An arginine stands at one end of a strand that runs through this site, flanked by a largely nonpolar helix. It belongs to the target, a Uma2 family endonuclease from Chloroflexota. None of the binders here has been made or tested, and all structures and outcomes are computed.

Target sequence: MLAGGSINHALVIANLIGILYGALRGKPCRVYNSDIRLQLSKARYVYPDITVSCDERDKGQGDSIRYPRLVVEVLSPSTEAFDRGRKAAYYRECASL

Starting minibinder: QKKKKKLKKIRIVLTNENNDYIIIEIELDGNFIYIDIRDEGGNRLQIPLPEKQAKDKEDMKIIIKLIEEFAKHYVEEKKKKKKKKKKKQ

Predicted starting complex, target first:
Amino acid sequence: MLAGGSINHALVIANLIGILYGALRGKPCRVYNSDIRLQLSKARYVYPDITVSCDERDKGQGDSIRYPRLVVEVLSPSTEAFDRGRKAAYYRECASL
Amino acid sequence: QKKKKKLKKIRIVLTNENNDYIIIEIELDGNFIYIDIRDEGGNRLQIPLPEKQAKDKEDMKIIIKLIEEFAKHYVEEKKKKKKKKKKKQ
């Protein structure tokens, strides 16, 4: 069984990505799902539900986004307390945010 | 030791004619603004923003669209659950 979101969680994320894709058309920005890790600092990585980067350094070959412009998390009641405190401290480490 | 004198929290409750609600919380924590949207069922949309980006009008327009989509989705899901309850009666 996959740990993670329900069908509703997956649908909401897909709809939000679609909105971001449409809104960012014509801009030098890309929208990513949770399959690419976000490097917040030298030793800190997260996998947000949605990451937007508009930085040319993130366009190419690599396994991490390093210069995010926008990060979006969608939480269900079962995951809220576990993720919030830890991830909030991590996001503070990211200079581009 | 440190006081959170700059910490500010704004809470907005949006309701509709059926008394469904969404709670929007905007909280300053250092140089970040946390936008936290939750429905009655405890589902949440969280957007950690640097304070600088929160002043960017174009980014805020996009973020408002994300909030609207989240709110519409969970209001619609609540309507479906109410329909199922009435059918079972």

That arginine, target R69, forms salt bridges with binder D56 and D59. The binder's fourth strand pairs with the target's strand at E73 and L75, while its helix lies against target V12, L16 and I19. Every replacement is made in the binder and judged against the current lead, initially the starting design.

## Step 1

What do D29E, F32V and E58F do together?

Result: The variant scores far below the lead and has no reliable pose. In the lead, binder D29 pairs with target R92, F32 rests on target Y91 and R92, and helix residue E58 grazes target K27. Valine may cover less surface than the ring, but the cause is unresolved.

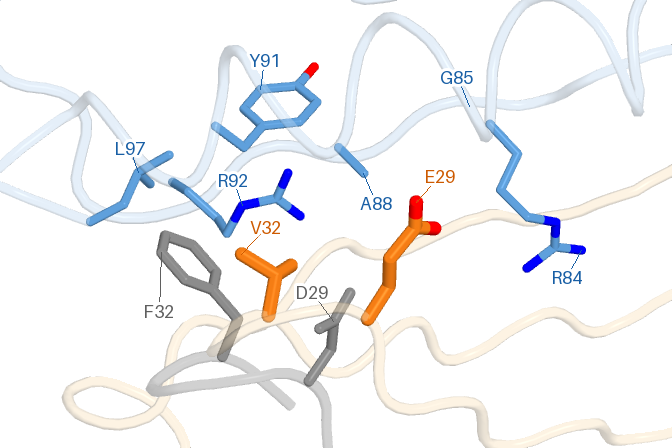
F32V and D29E near target Y91 and R92, with old side chains gray, new ones orange and target residues blue. Dashes in these pictures mark polar contacts in a single prediction; the text counts only contacts that most of the models share.

## Step 2

How do I47D, P50A and Q53Y fare?

Result: The design ranks worse, and its placement is uncertain. The original I47 and P50 touch target V72 and L97, and Q53 hydrogen-bonds to the backbone of target R69. Aspartate beside a valine plausibly pays a price for shedding water.

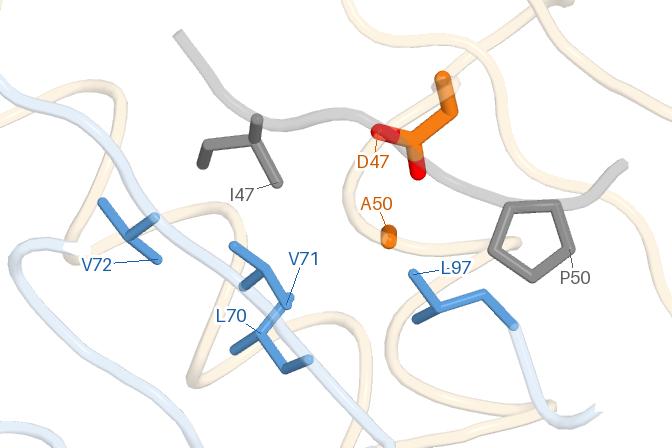
I47D and P50A laid onto the earlier pose, near target V72 and L97.

## Step 3

What follows from E27A, D36E and R44Y?

Result: A large predicted loss, with no dependable pose. Binder E27 and D36 only skim target R84, while R44 bonds through its backbone to target L75. Tyrosine removes a like charge near target R84, so the old contacts offer no clear explanation.

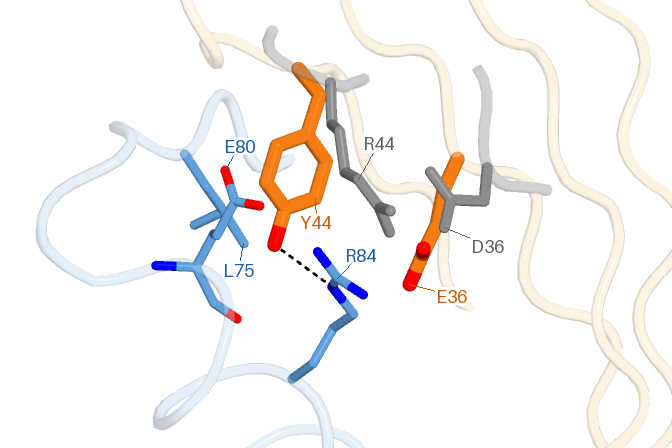
R44Y and D36E near target L75, E80 and R84.

## Step 4

Where do Y34F, I47V and P50I leave the design?

Result: It ranks far worse and cannot be placed with confidence. These strand positions originally meet target A88, V72 and L97, respectively. All the new side chains are nonpolar, so matching polarity appears insufficient.

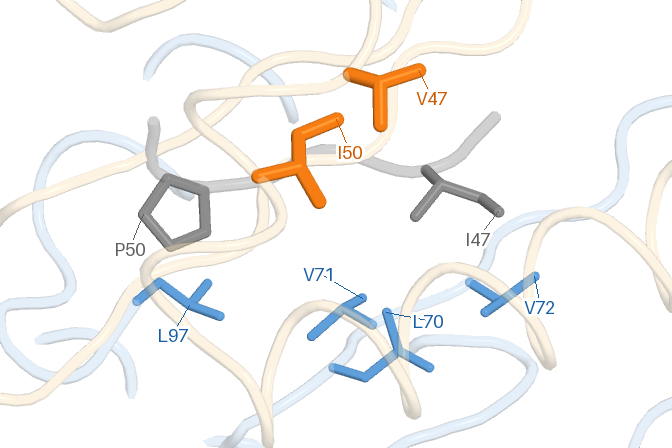
I47V and P50I laid onto the earlier pose, near target V72 and L97.

## Step 5

What happens with G42M, Q46I and E69F?

Result: The modelled interface improves, and this becomes the current lead. Binder I46 keeps the backbone bond to target E73 and extends its packing from target L75 to F82. On the helix, F69 gives up a hydrogen bond to target N15 but adds target V12 to its contacts with N15, L16 and I19. M42 makes only glancing contact. Better cover of nonpolar surface probably helps, though no replacement is isolated.

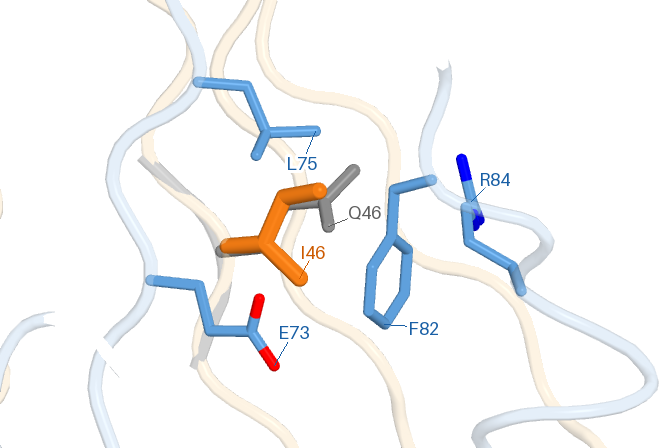
Q46I beside target E73, L75 and F82.

## Step 6

What about N16D, Y34F and P48I?

Result: The variant scores far above the lead, and all three replacements carry forward. Proline has no amide hydrogen to donate. Isoleucine does, and binder I48 now forms a backbone bond with target V71 while still touching target Y91. F34 loses tyrosine's bonds to the backbone of target K87 and A88, and packs against A88 and Y91. Binder D16 stays off the interface. Longer strand pairing is a likely contributor.

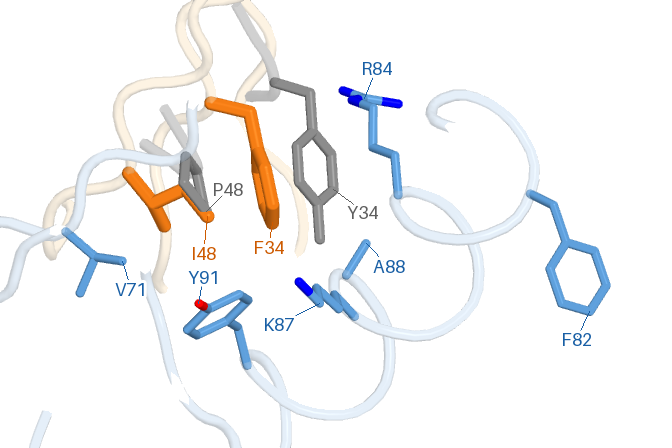
Y34F and P48I near target V71, A88 and Y91.

## Step 7

How does the design respond to L49E, I62T and Y74I?

Result: The modelled interface deteriorates sharply. On the binder helix, T62 keeps target A23 but loses L24, and I74 cannot make tyrosine's hydrogen bond to target N8. Strand residue E49 brings a charge near target L70. Each could be a poorer match for its surroundings.

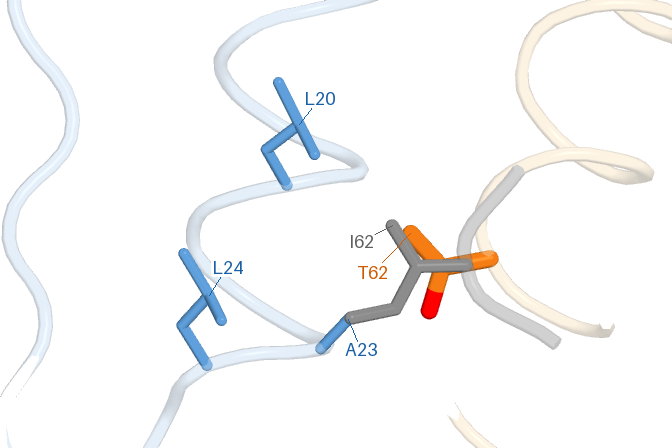
I62T beside target L20, A23 and L24.

## Step 8

What comes of I48V, Q53M and L66Y?

Result: This is expected to be a much weaker binder, with no trustworthy pose. Binder L66 normally nestles among target L16, I19 and L20, where tyrosine may be too bulky. Methionine cannot reproduce Q53's side-chain bond to target R69, and valine offers less reach toward target Y91.

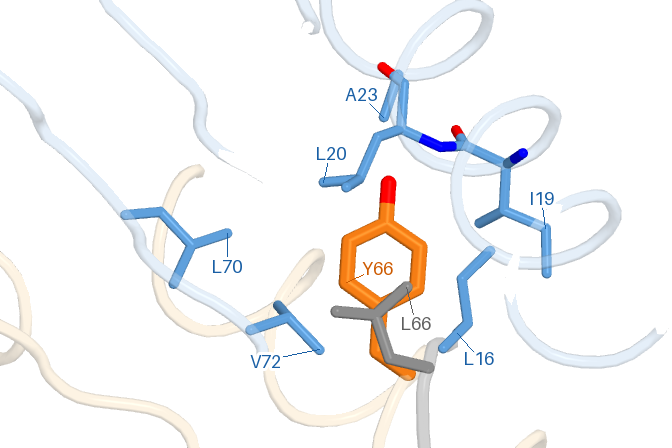
L66Y among target L16, I19 and L20.

## Step 9

Do F32W, R44E and D56E change the ranking?

Result: It stays about level, and the lead is retained. Binder E44 keeps the backbone bond to target L75 and turns a like-charge encounter with target R84 into a salt bridge. However, E56 loses the bridge to target R69, and W32 shifts from target C94 to P68 and A95. These effects may cancel.

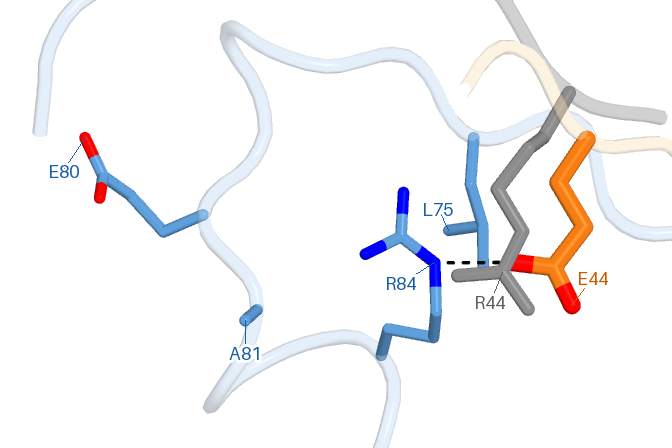
R44E near target L75 and R84.

## Step 10

What is the effect of G30D, I48M and H73Q?

Result: The variant ranks far worse. Binder M48 retains the bond to target V71, while Q73 loses histidine's bond to target N8 and most of its packing. Loop position 30 makes no steady contact, so any cost there might come from losing glycine's flexibility.

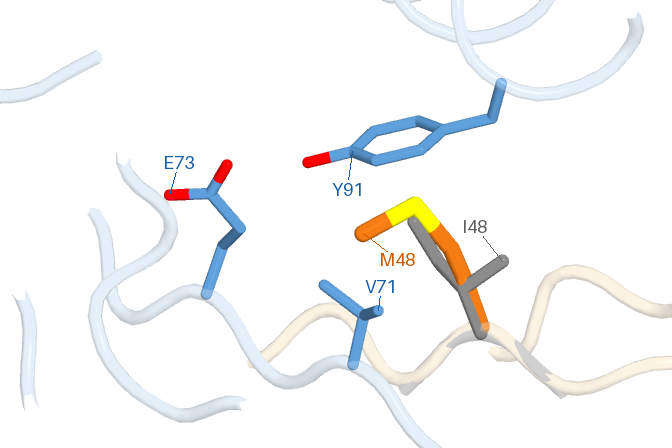
I48M beside target V71 and Y91.

## Step 11

How do F32Y, F34W and L66Y perform?

Result: They bring a large predicted loss, and the pose is undetermined. Each enlarges a packed side chain: binder F32 at target C94, F34 at target A88 and Y91, and L66 on the target helix. Crowding is plausible, and both variants with L66Y lack a settled pose.

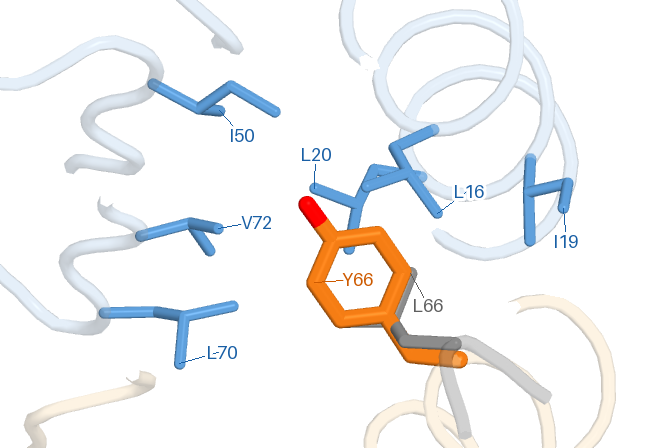
L66Y near target L16, I19 and L20.

## Step 12

What do M42I, L45I and P50L produce?

Result: The design scores far below the lead. Along the binder's pairing strand, I42 loosens contact with target P77, I45 moves from target V72 to V74, and L50 leaves target R69. Since leucine and isoleucine are isomers, shape may matter as much as oiliness.

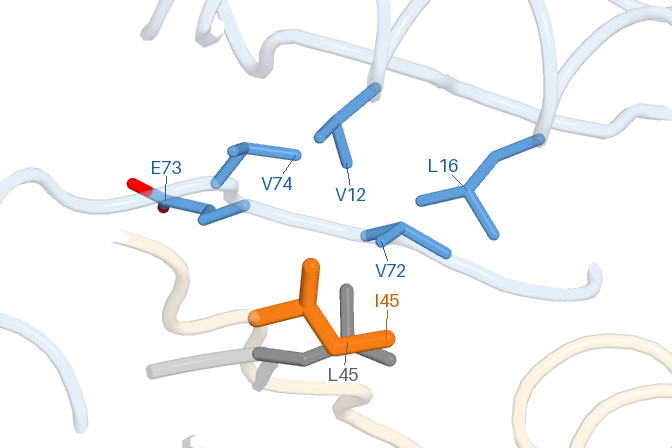
L45I near target V72 and V74.

## Step 13

Where do F32V, R44M and F69P lead?

Result: The modelled interface deteriorates greatly. Binder P69 loses all of the ring's packing from target V12 to I19, and proline probably distorts the helix too. M44 keeps its backbone bond to target L75 but not the packing, and V32 only brushes the target.

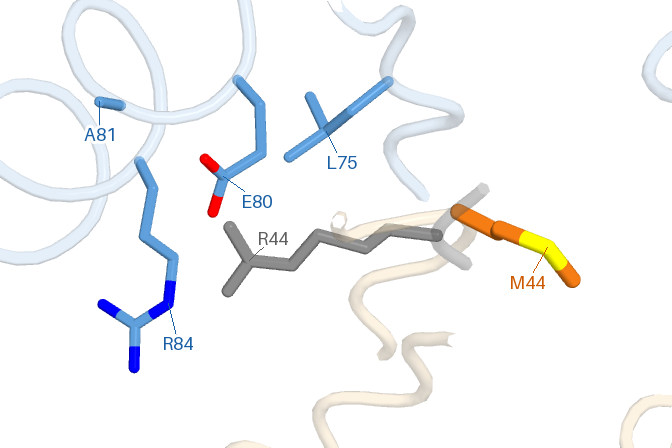
R44M near target L75 and R84.

## Step 14

And F32L, D59T and H73Q?

Result: The ranking is essentially unchanged, so the lead stays. Binder L32 finds target A95, and T59 swaps a salt bridge with target R69 for a hydrogen bond and packing. Q73 has no lasting contact, which suggests H73Q alone does not explain step 10.

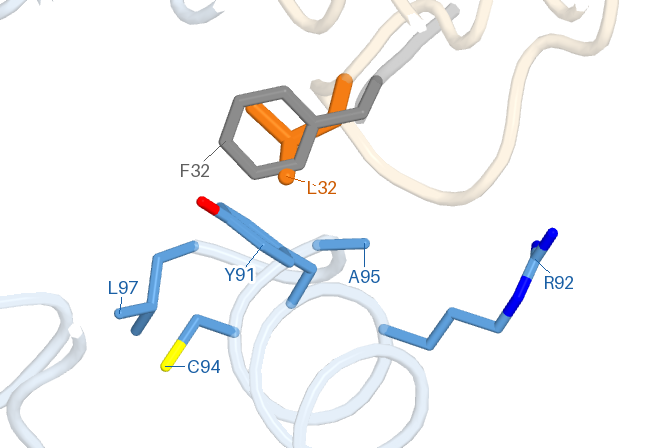
F32L near target C94 and A95.

## Step 15

What happens under R44M, K65I and L66R?

Result: A much weaker binder is predicted, with no credible pose. In the lead, binder R44 lies on target L75 and K65 on target I19. Arginine at binder position 66 would push a charge among target L16, I19 and L20, a likely source of trouble.

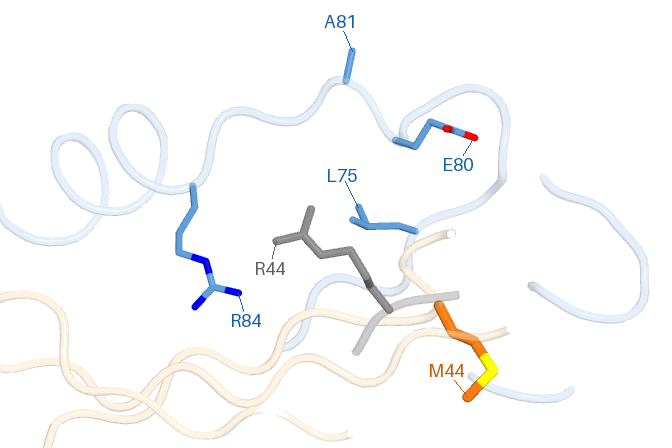
R44M beside target L75, E80 and R84.

## Step 16

How do D29V, N31S and Q53H compare?

Result: The variant ranks better and becomes the current lead. Binder V29 still packs against target R92 but forgoes the salt bridge. In the loops, H53 preserves the bond and packing with target R69, while S31 makes no steady contact. The contacts do not explain the gain.

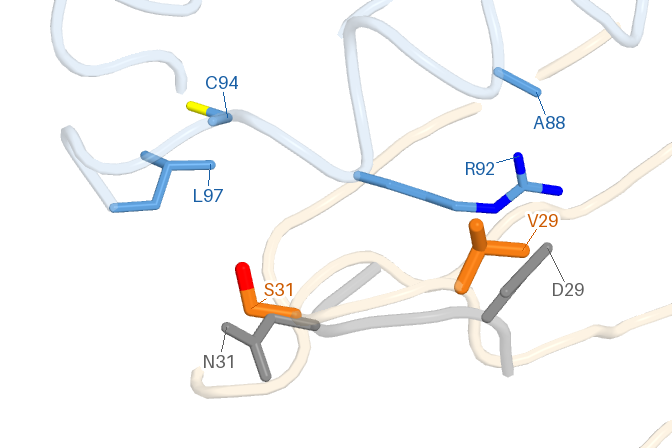
D29V and N31S near target R92 and L97.

## Step 17

What do R44K, I46T and L49I offer?

Result: The design scores about the same, and is not carried forward. Binder K44 and T46 keep their backbone bonds but stop packing on target L75. I49 gains target L70 as binder I47 loses it, and binder E27 pairs with target R84, perhaps compensating.

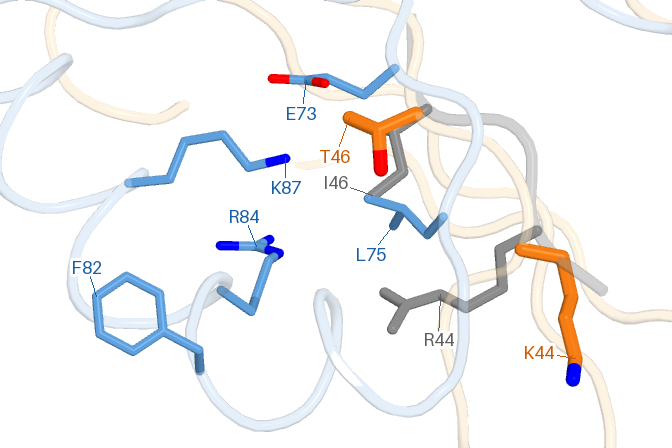
I46T and R44K near target E73, L75 and R84.

## Step 18

What follows S31F, I62F and Y74M?

Result: The predicted loss is large, and the binder adopts a different pose. Its F62 leaves target A23 and L24, and M74 abandons target N8 for V52 and R69, while F31 stays clear. The altered helix may no longer fit its original seat.

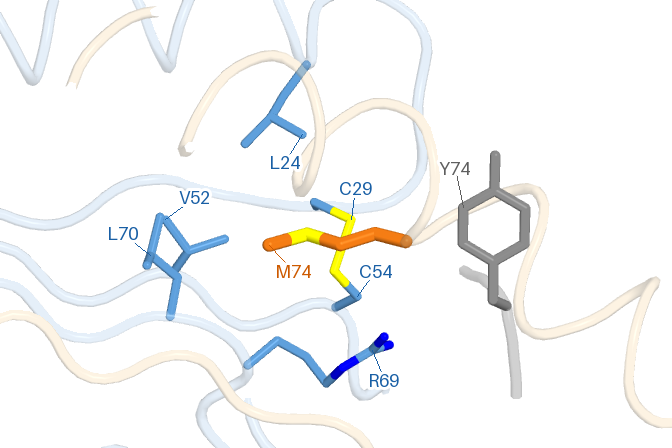
Y74M near target V52 and R69, with the old binder laid onto the new pose.

## Step 19

Do M42G, R44K and F70Y make a difference?

Result: The variant ranks level with the lead, which stays. Binder G42 gives up packing on target P77, K44 gains a salt bridge with target E80, and Y70 has no steady contact, as before. M42 therefore looks dispensable in this combination.

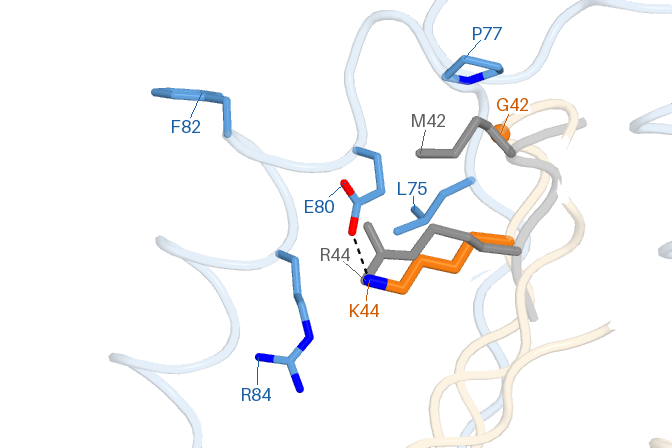
R44K and M42G near target L75, P77 and E80.

## The best design

The lead from step 16 is the overall best. It combines the replacements of steps 5, 6 and 16, scores far above the start and has a confidently predicted interface.

Final sequence: QKKKKKLKKIRIVLTDENNDYIIIEIELVGSFIFIDIRDEGMNRLIIILPEKHAKDKEDMKIIIKLIEFFAKHYVEEKKKKKKKKKKKQ

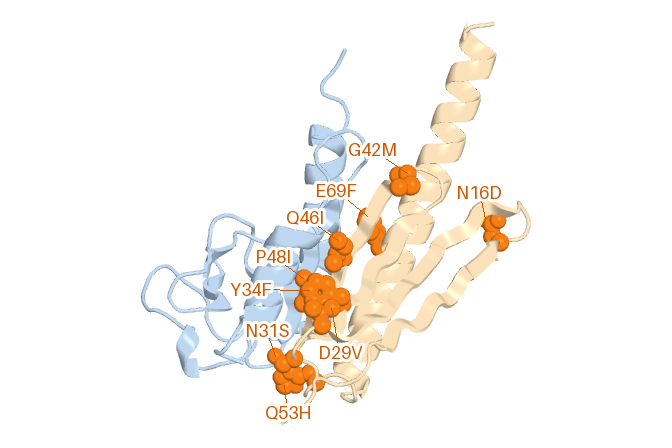
The whole final complex, with the target pale blue, the binder pale orange and side chains that differ from the start as orange spheres.

## What this target wants

The predictions favor a binder strand whose positions 44, 46 and 48 bond through their backbones to target L75, E73 and V71. Position 48 suits isoleucine, which supplies the amide hydrogen that proline lacks. Nonpolar L45, I46 and I47 cover target V72, L75 and L70, and F34 meets target Y91. Position 44 tolerates either charge.

On the binder helix, they favor I62, L66 and F69 against the nonpolar face from target V12 to L24, with Y74 bonding to target N8. Around target R69, polar or acidic partners suit binder positions 53, 56 and 59, though added salt bridges do not reliably improve the ranking.

They disfavor charge at binder positions 47 and 66, larger rings at 62 and 66, proline at 69 and loss of the tyrosine at 74. Because replacements always come in groups, each of these preferences remains an inference.